Nanobody substitutions against a MarR family regulator

The target is a MarR family transcriptional regulator from Lactobacillales, possibly one domain of the protein.

Target sequence: MDIKSNIPVLIKRVSLKFEKEANHILTEYNVTASQLKTLKFLFGHPNLTVTQHDIELFFSMTNPTVTGILQNLEKKNFIFRQQNPNDARSKVIGFTEQSLQFKTKLEQLSHQLETDLTKQLTNDEHQTLIYLLTKLLNDNDKVD

Starting nanobody, numbered sequentially along the chain: EVQLVESGGGLVQAGGSLRLSCVASGITIGNNIMAWYRQPPGNERDWVATIDGSSTHYADSVKGRFTVSRDNAKNTLYLQMNSLEPEDTATYYCWDVFFDIWGQGTLVTVSS

Modelled complex:
């Protein structure tokens, strides 16, 4: 049996291709999965507005867990913290130049991966692939 | 083009219910980390609920009353809001954390 024609194997191989490119960026910047997840959350909010407590609540993480993540990000020069002008008992998180370069690199990778997929497929094939992959991820709506 | 579009907002009396929808286009929401936020009139945007794969988390002010869910076949994120209170009046936004895409929002007004 030629496993190259097996849909689960093909999906796995495509996924590994994209993971390899993402892993190159994570390795270059020495970023763990939990650090990436936290940085992505931070990037979605205005600079100097997010507190540690916001991260704890959003992810349902304990104070020591978030403290460790933030200390490592600060040590790696991805973030800094300063006093919250609206609450002297808390600090707000700011972005360093390195974190902004990392954000830009991730955005470029995401755009490049989408562009490469689109180049390999016609518009109709692209739409069909999205439809089919979405269908495979889900059953029919059960709320009827 | 990649968009998130919220709908289902409106005027409802206290104690009532609404279900908000957030339809994604141009991306597949899958198991992405997604969230609902709300912005009360004249206030900052507040976190409401997070969905991460099948795990869900809620702000204390909505816990037990709101439920976040998604239907990947419809590429849609939902927020079921029960036992609505005037304090729930806000514009509600959905957000895809990984792609950093926000919807335009849908207004919910809860009257007493």
């Amino acid at each position: 049996m030629d496993i190259k024609s097996n849909i689960p194997v093909l999906i796995k191989r495509v996924s590994l291709k994209f993971e390899k490119e993402a892993n190159h960026i994570l390795t270059e910047y020495n970023v763990t999965a939990s650090q990436l997840k936290t940085l992505k959350f931070l990037f979605g909010h205005p600079n100097l507005t997010v507190t540690q407590h916001d991260i704890e609540l959003f992810f349902s993480m304990t104070n020591p867990t978030v403290t460790g993540i933030l200390q490592n990000l600060e040590k790696k020069n991805f973030i800094f913290r300063q006093q919250n002008p609206n609450d002297a008992r808390s600090k707000v998180i700011g972005f360093t130049e390195q974190s902004l370069q990392f954000k830009t690199k991730l955005e470029q990778l995401s755009h490049q991966l989408e562009t490469d997929l689109t180049k390999q497929l016609t518009n109709d094939e692209h739409q069909t692939l999205i439809y089919l992959l979405t269908k495979l991820l889900n059953d029919n709506d059960k709320v009827d | 083009e990649v968009q998130l579009v919220e709908s289902g907002g409106g005027l409802v009396q206290a104690g009532g219910s609404l279900r908000l929808s957030c339809v994604a286009s141009g991306i597949t929401i899958g198991n992405n980390i997604m969230a609902w936020y709300r912005q009360p009139p004249g206030n900052e945007r507040d976190w409401v609920a997070t969905i991460d794969g099948s795990s869900t988390h809620y702000a204390d002010s909505v816990k037990g009353r709101f439920t976040v869910s998604r239907d990947n076949a419809k590429n849609t994120l939902y927020l079921q809001m029960n036992s609505l209170e005037p304090e729930d009046t806000a514009t509600y936004y959905c957000w895809d954390v990984f792609f950093d895409i926000w919807g335009q929002g849908t207004l919910v007004t809860v009257s007493s």

All structures and binding effects here are computed predictions that only experiments could confirm.

1. I33V, in CDR1 of the nanobody, is level with the starting design by the score. Ile33 lies against the target's Lys37, Phe58 and Phe59, and valine reaches the same residues despite being one carbon shorter. That carbon seems to add little, and the starting design remains the incumbent.

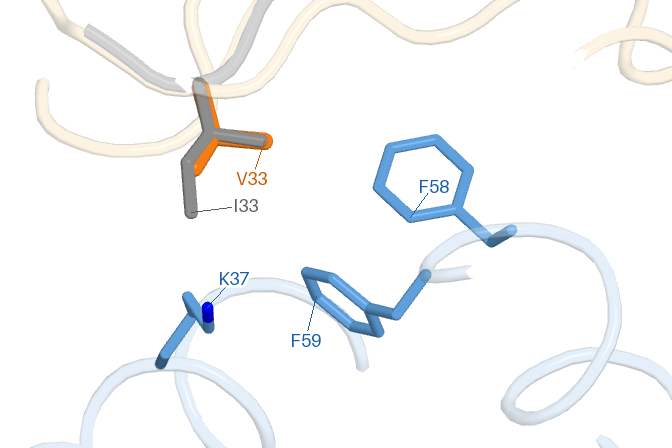
I33V beside target Lys37, Phe58 and Phe59, with the old binder laid onto the new pose, the old side chain gray, the new one orange and target residues blue. Throughout, dashed lines are the polar contacts of just the one model drawn; the text goes by what most predictions agree on, which may be fewer bonds.

2. T50I in CDR2 and V97L in CDR3 together have a strongly negative predicted effect. In the incumbent, Thr50 rests on the target's Phe58 and hydrogen-bonds to its backbone, while Val97 contacts target Lys40 and Phe58. The variant cannot be placed reliably on the target. Isoleucine has no hydroxyl to offer and leucine branches differently from valine, so either could be responsible. Neither is kept.

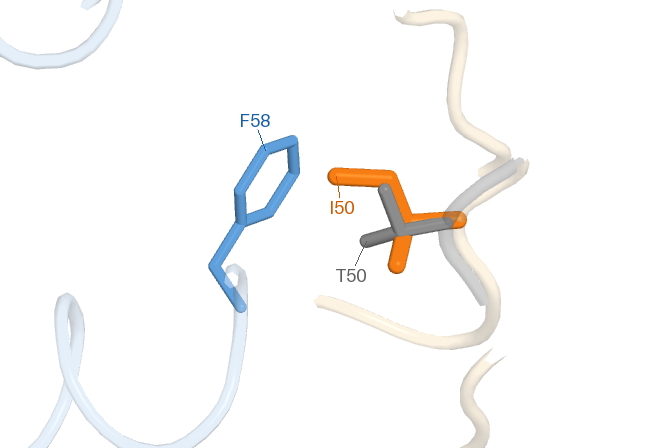
T50I near target Phe58, with the variant superposed on the earlier design's pose.

3. With W95R and F98Y, both in CDR3, the design is far inferior by the score. Trp95 normally spreads its ring across the target's Phe41, Gly44, His45 and Phe58, and Phe98 makes a backbone hydrogen bond to target Lys40. No dependable binding mode emerges for the pair, which is dropped. A charged, flexible arginine on that largely aromatic surface looks the harsher change, but its effect cannot be separated from the tyrosine's.

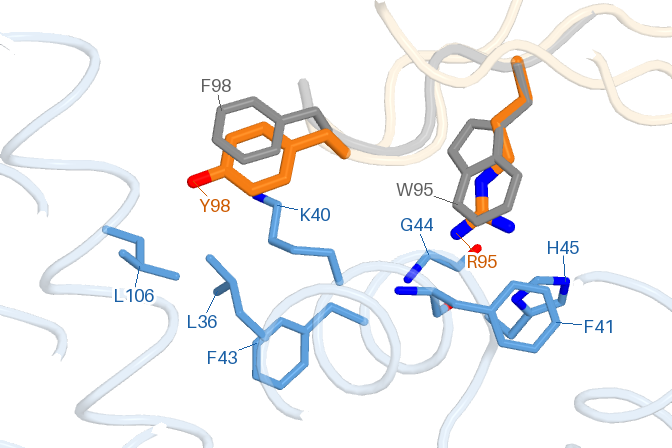
W95R and F98Y overlaid on the earlier design's pose, with target Leu36, Lys40, Phe41, Phe43, Gly44, His45 and Leu106.

4. F98S on its own has a large negative predicted effect and is discarded. The model no longer settles on a complex. Serine could in principle make the same backbone hydrogen bond to the target's Lys40, so that bond does not explain the result. I infer that the ring matters, perhaps by supporting the shape of CDR3 or covering nearby target surface.

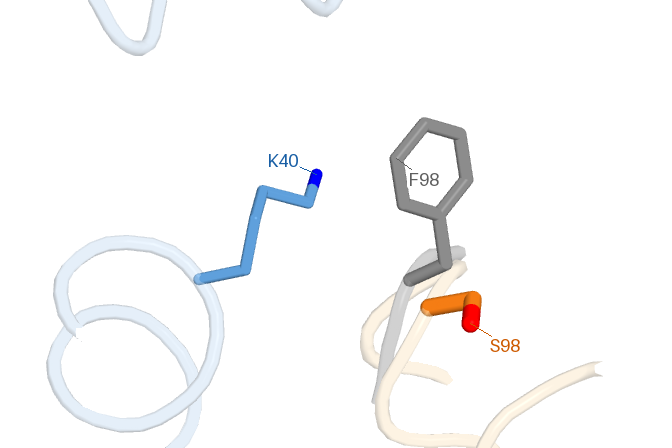
F98S next to target Lys40, with the variant placed on the earlier design's pose.

5. Combining T28D in CDR1 with F98A gives a design far inferior to the incumbent by the score. Thr28 only grazes the target's Leu137, and with the variant's placement uncertain, there is no telling what aspartate does there. Alanine, like serine, strips the ring from binder position 98. That might be enough to explain the loss, though the new charge could contribute. Both are set aside.

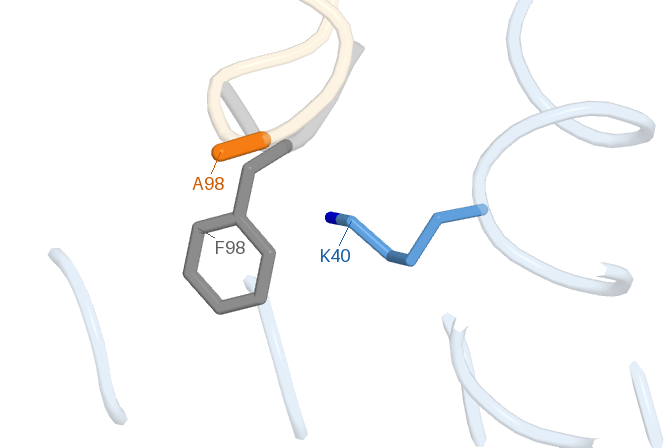
F98A and target Lys40, with the variant fitted onto the earlier design's pose.

6. For F98W, the predicted effect is positive. Trp98 keeps the backbone hydrogen bond to the target's Lys40 and now also presses against that residue and target Leu36. The larger indole plausibly reaches nonpolar surface that phenylalanine leaves uncovered, including the hydrocarbon stem of the lysine. This fits the poor showing of the small side chains here. The Trp98 design becomes the incumbent.

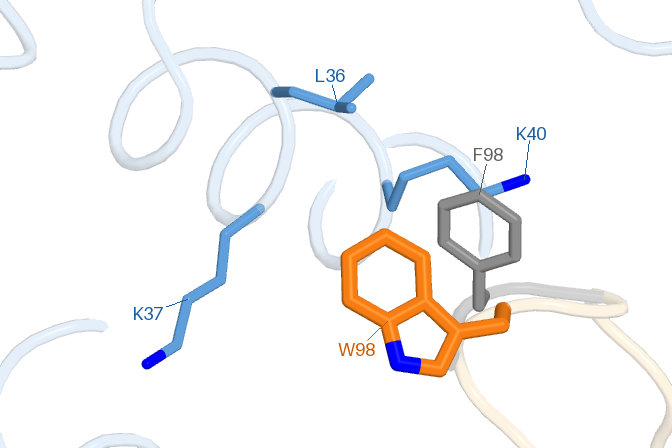
F98W with target Leu36, Lys37 and Lys40.

7. I33R in CDR1, paired with D52E in CDR2, is much inferior by the score. Both positions face the target's Lys37: Ile33 lies against it and the neighboring Phe58 and Phe59, and Asp52 forms a salt bridge with it. The variant has no trustworthy pose. Arginine would bring a positive charge close to the lysine, while glutamate keeps the negative charge but may overshoot its partner. Either could do the damage, and the incumbent stands.

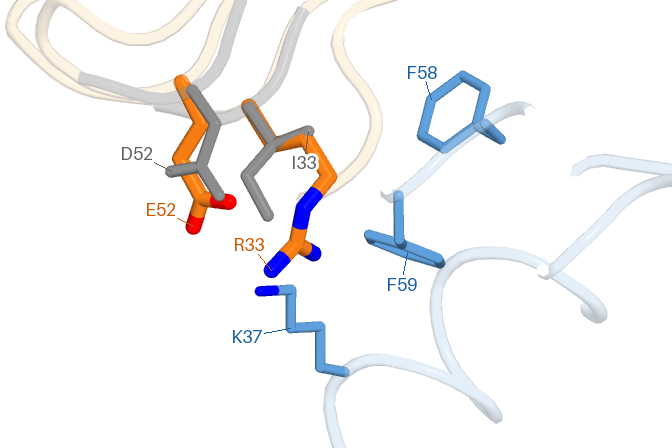
I33R and D52E around target Lys37, Phe58 and Phe59, superposed on the earlier design's pose.

8. The predicted effect of N31S, in CDR1, is neutral. Neither asparagine nor serine makes a lasting contact with the target, so little change is what one would expect from exchanging these small polar side chains. The incumbent keeps Asn31.

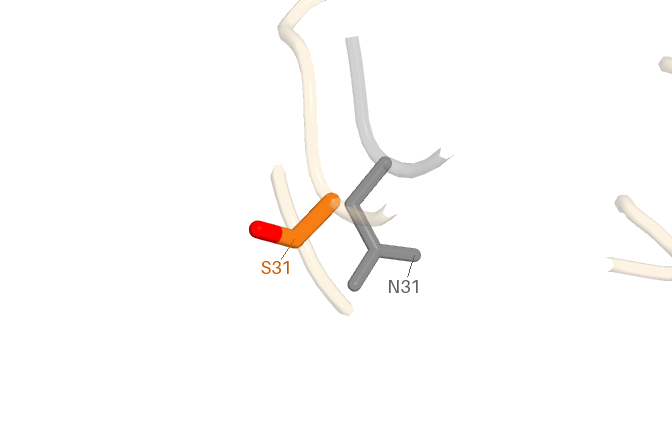
N31S, with no target residue near enough to be drawn.

9. A design carrying I33T and V97I roughly ties with the incumbent by the score. Thr33 retains the target's Phe58 but gives up the Lys37 and Phe59 contacts that isoleucine makes. In CDR3, Ile97 still meets target Lys40 and trades Phe58 for Phe41 and Phe59. A loss at one position may offset a gain at the other, or both may matter little. Neither is carried forward.

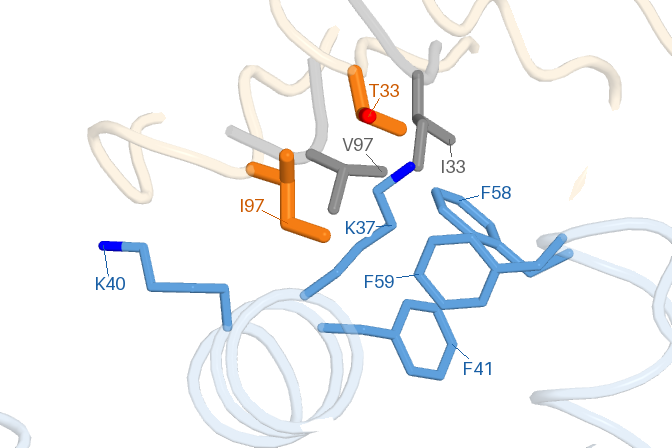
V97I and I33T among target Lys37, Lys40, Phe41, Phe58 and Phe59.

10. W95Q has a sharply negative predicted effect, so Trp95 stays. With this substitution alone, the nanobody finds no convincing position on the target. Glutamine is smaller and more polar than tryptophan, and presumably cannot replace the broad face that the indole presents to the target's Phe41, Gly44, His45 and Phe58.

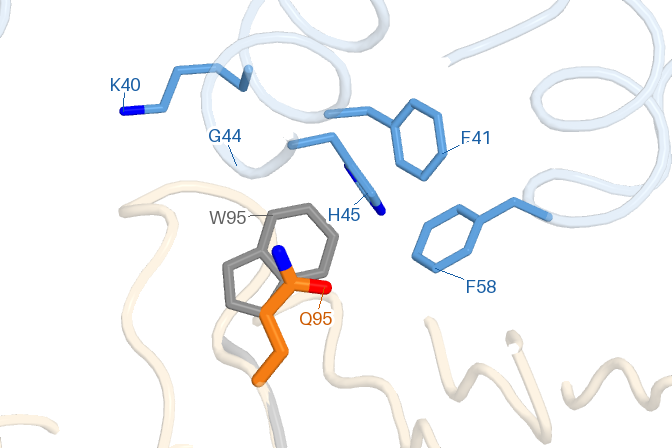
W95Q on the earlier design's pose, with target Lys40, Phe41, Gly44, His45 and Phe58.

11. Two CDR2 substitutions, D52G and H57N, leave the design far inferior by the score. In the incumbent, Asp52 pairs with the target's Lys37, and His57 leans on target Phe59 and Ser60. Glycine removes the salt bridge and may loosen the loop, while asparagine offers less surface than the histidine ring. The modelled complex is too uncertain to show which matters more, and both are rejected.

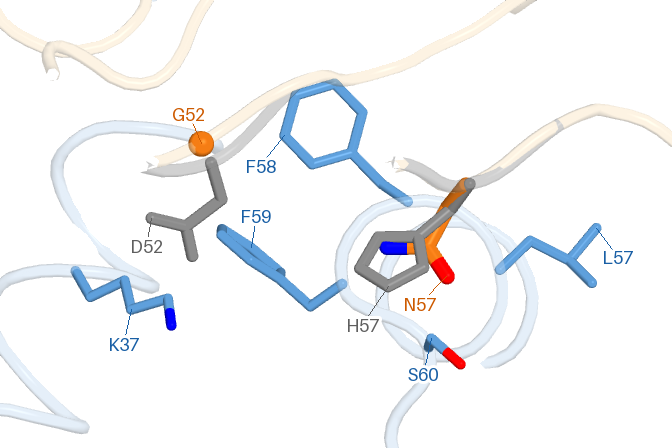
H57N and D52G laid onto the earlier design's pose, with target Lys37, Leu57, Phe58, Phe59 and Ser60.

12. W95M is also judged against the Trp98 incumbent, and its predicted effect is strongly negative. Again no well-defined complex results, and the substitution is dropped. Methionine is nonpolar, so the polarity of glutamine cannot be the whole story at this position. The patch from the target's Phe41 to His45, together with Phe58, seems to need a wide, rigid side chain.

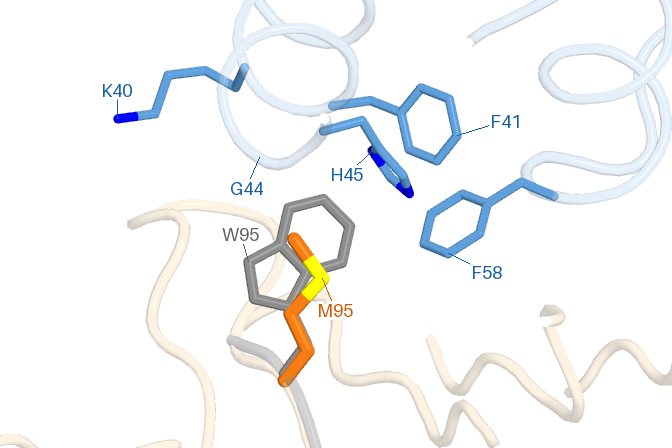
W95M overlaid on the earlier design's pose, facing target Lys40, Phe41, Gly44, His45 and Phe58.

13. V97M, in CDR3, is superior to the incumbent by the score. Valine touches the target's Lys40 and Phe58; methionine holds both and adds Phe41 and Phe59. Its long, flexible chain and polarizable sulfur suit a cluster of aromatic rings, and it apparently reaches all three phenylalanines where isoleucine reached only two. The new incumbent carries Met97 and Trp98.

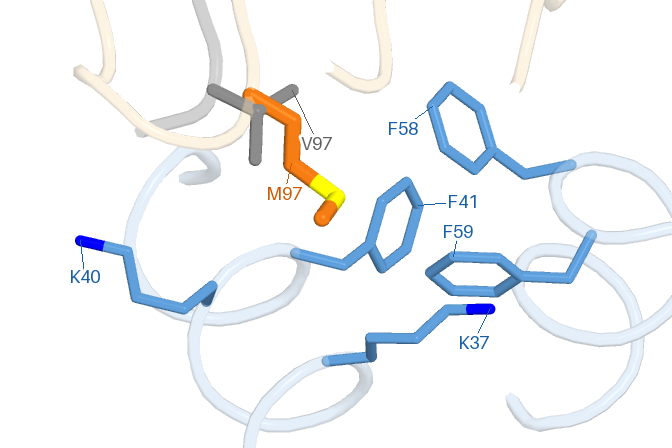
V97M with target Lys37, Lys40, Phe41, Phe58 and Phe59.

14. Made together in CDR1, G30L and N31S have a positive predicted effect. Neither position touches the target consistently, before or after, so direct contacts do not explain it. Elsewhere, the binder's Ile27 gains a contact with target Ile130, and its His57 picks up target Phe59, a contact also seen in an earlier incumbent. Replacing a flexible glycine may reshape CDR1. N31S alone was neutral on an earlier background, but G30L is not tested alone, so the credit stays with the pair. Both join the incumbent.

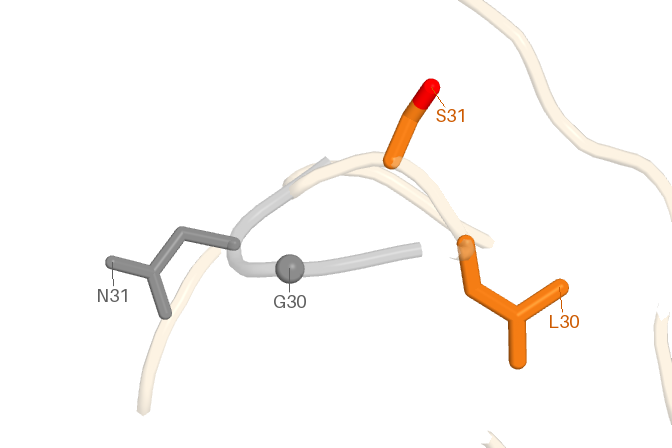
N31S and G30L, with the old binder laid onto the new pose and no target residue close enough to be drawn.

15. By the score, T50L is far inferior, and Thr50 is retained. The variant yields no credible arrangement on the target. Leucine cannot make a side-chain hydrogen bond to the backbone of the target's Phe58, and its extra bulk may crowd that residue. The earlier design containing Ile50 fits the same reading, although it also had a second substitution.

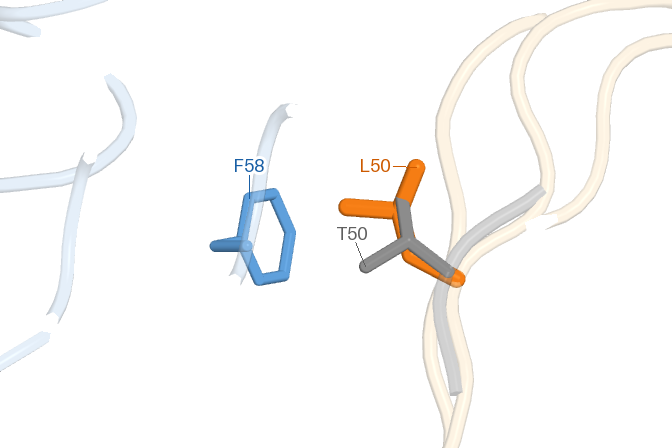
T50L by target Phe58, with the variant superposed on the earlier design's pose.

16. H57Y in CDR2 with D100N in CDR3 makes essentially no predicted difference. Tyr57 preserves the contacts with the target's Phe59 and Ser60, but lacks the hydrogen bond that His57 makes to the target's Phe58 backbone in this incumbent. Binder residue 100 only brushes target Phe43 and Gly44, whether charged or neutral. Another ring seems acceptable at position 57, at least in this pairing, and the incumbent is unchanged.

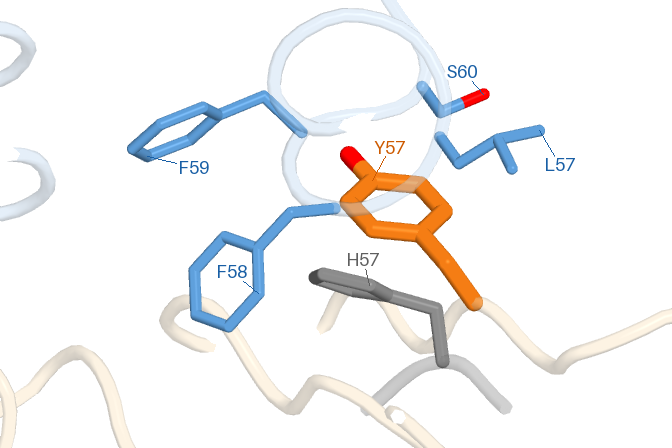
H57Y alongside target Leu57, Phe58, Phe59 and Ser60.

17. W95L has a large negative predicted effect and is not adopted. The placement of the nanobody again becomes unreliable. Leucine is hydrophobic but too compact, it appears, to span the target's Phe41, Gly44, His45 and Phe58. Glutamine, methionine and leucine each fare badly as single substitutions, which points to the size and flat shape of the indole.

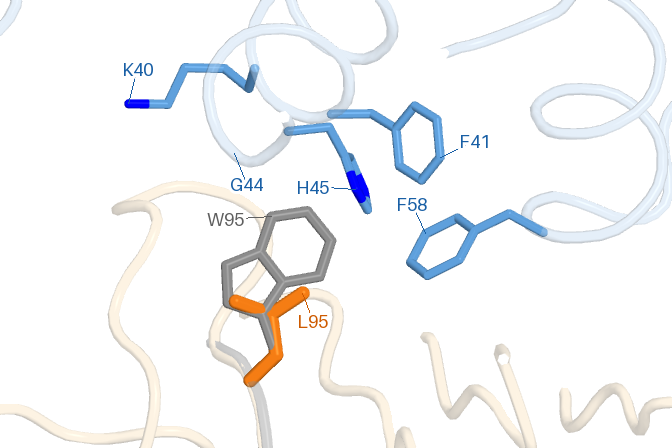
W95L fitted onto the earlier design's pose, with target Lys40, Phe41, Gly44, His45 and Phe58.

The best design overall is design 14, which carries G30L, N31S, V97M and F98W. It is far superior to the starting nanobody by the score, although its predicted interface is only moderately confident.

Final sequence: EVQLVESGGGLVQAGGSLRLSCVASGITILSNIMAWYRQPPGNERDWVATIDGSSTHYADSVKGRFTVSRDNAKNTLYLQMNSLEPEDTATYYCWDMWFDIWGQGTLVTVSS

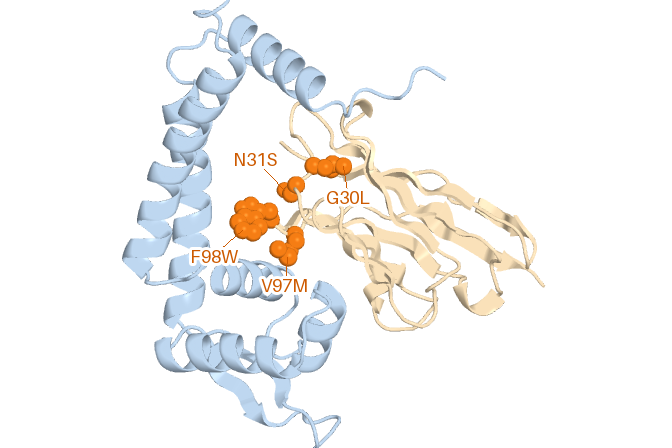
The whole final complex, with the target pale blue, the binder pale orange and the side chains that differ from the start as orange spheres.

The predictions favor a binder that surrounds the target's Phe58 and covers the nearby helical surface from Leu36 to Gly44. The nanobody's Ile33, Ala35, Thr50, Trp95 and Met97 all meet Phe58, as do framework Tyr37 and Trp47. Tyr37 also hydrogen-bonds to target His45, though neither framework residue is varied here. In CDR3, the preference is for tryptophan at 95, a long, flexible nonpolar side chain at 97 to reach the target's phenylalanines, and a large aromatic at 98 over target Leu36 and Lys40.

In CDR2, the models favor keeping the small, hydrogen-bonding Thr50. They also support Asp52 opposite target Lys37 and a ring at 57, though those two are only tested in paired substitutions. Binder position 33 accepts isoleucine or valine, and the Leu30 and Ser31 pair seems to help indirectly. The predictions argue against nonaromatic replacements at 95, small side chains at 98 and larger aliphatic ones at 50, and more tentatively against a positive charge or a lost salt bridge beside the target's Lys37.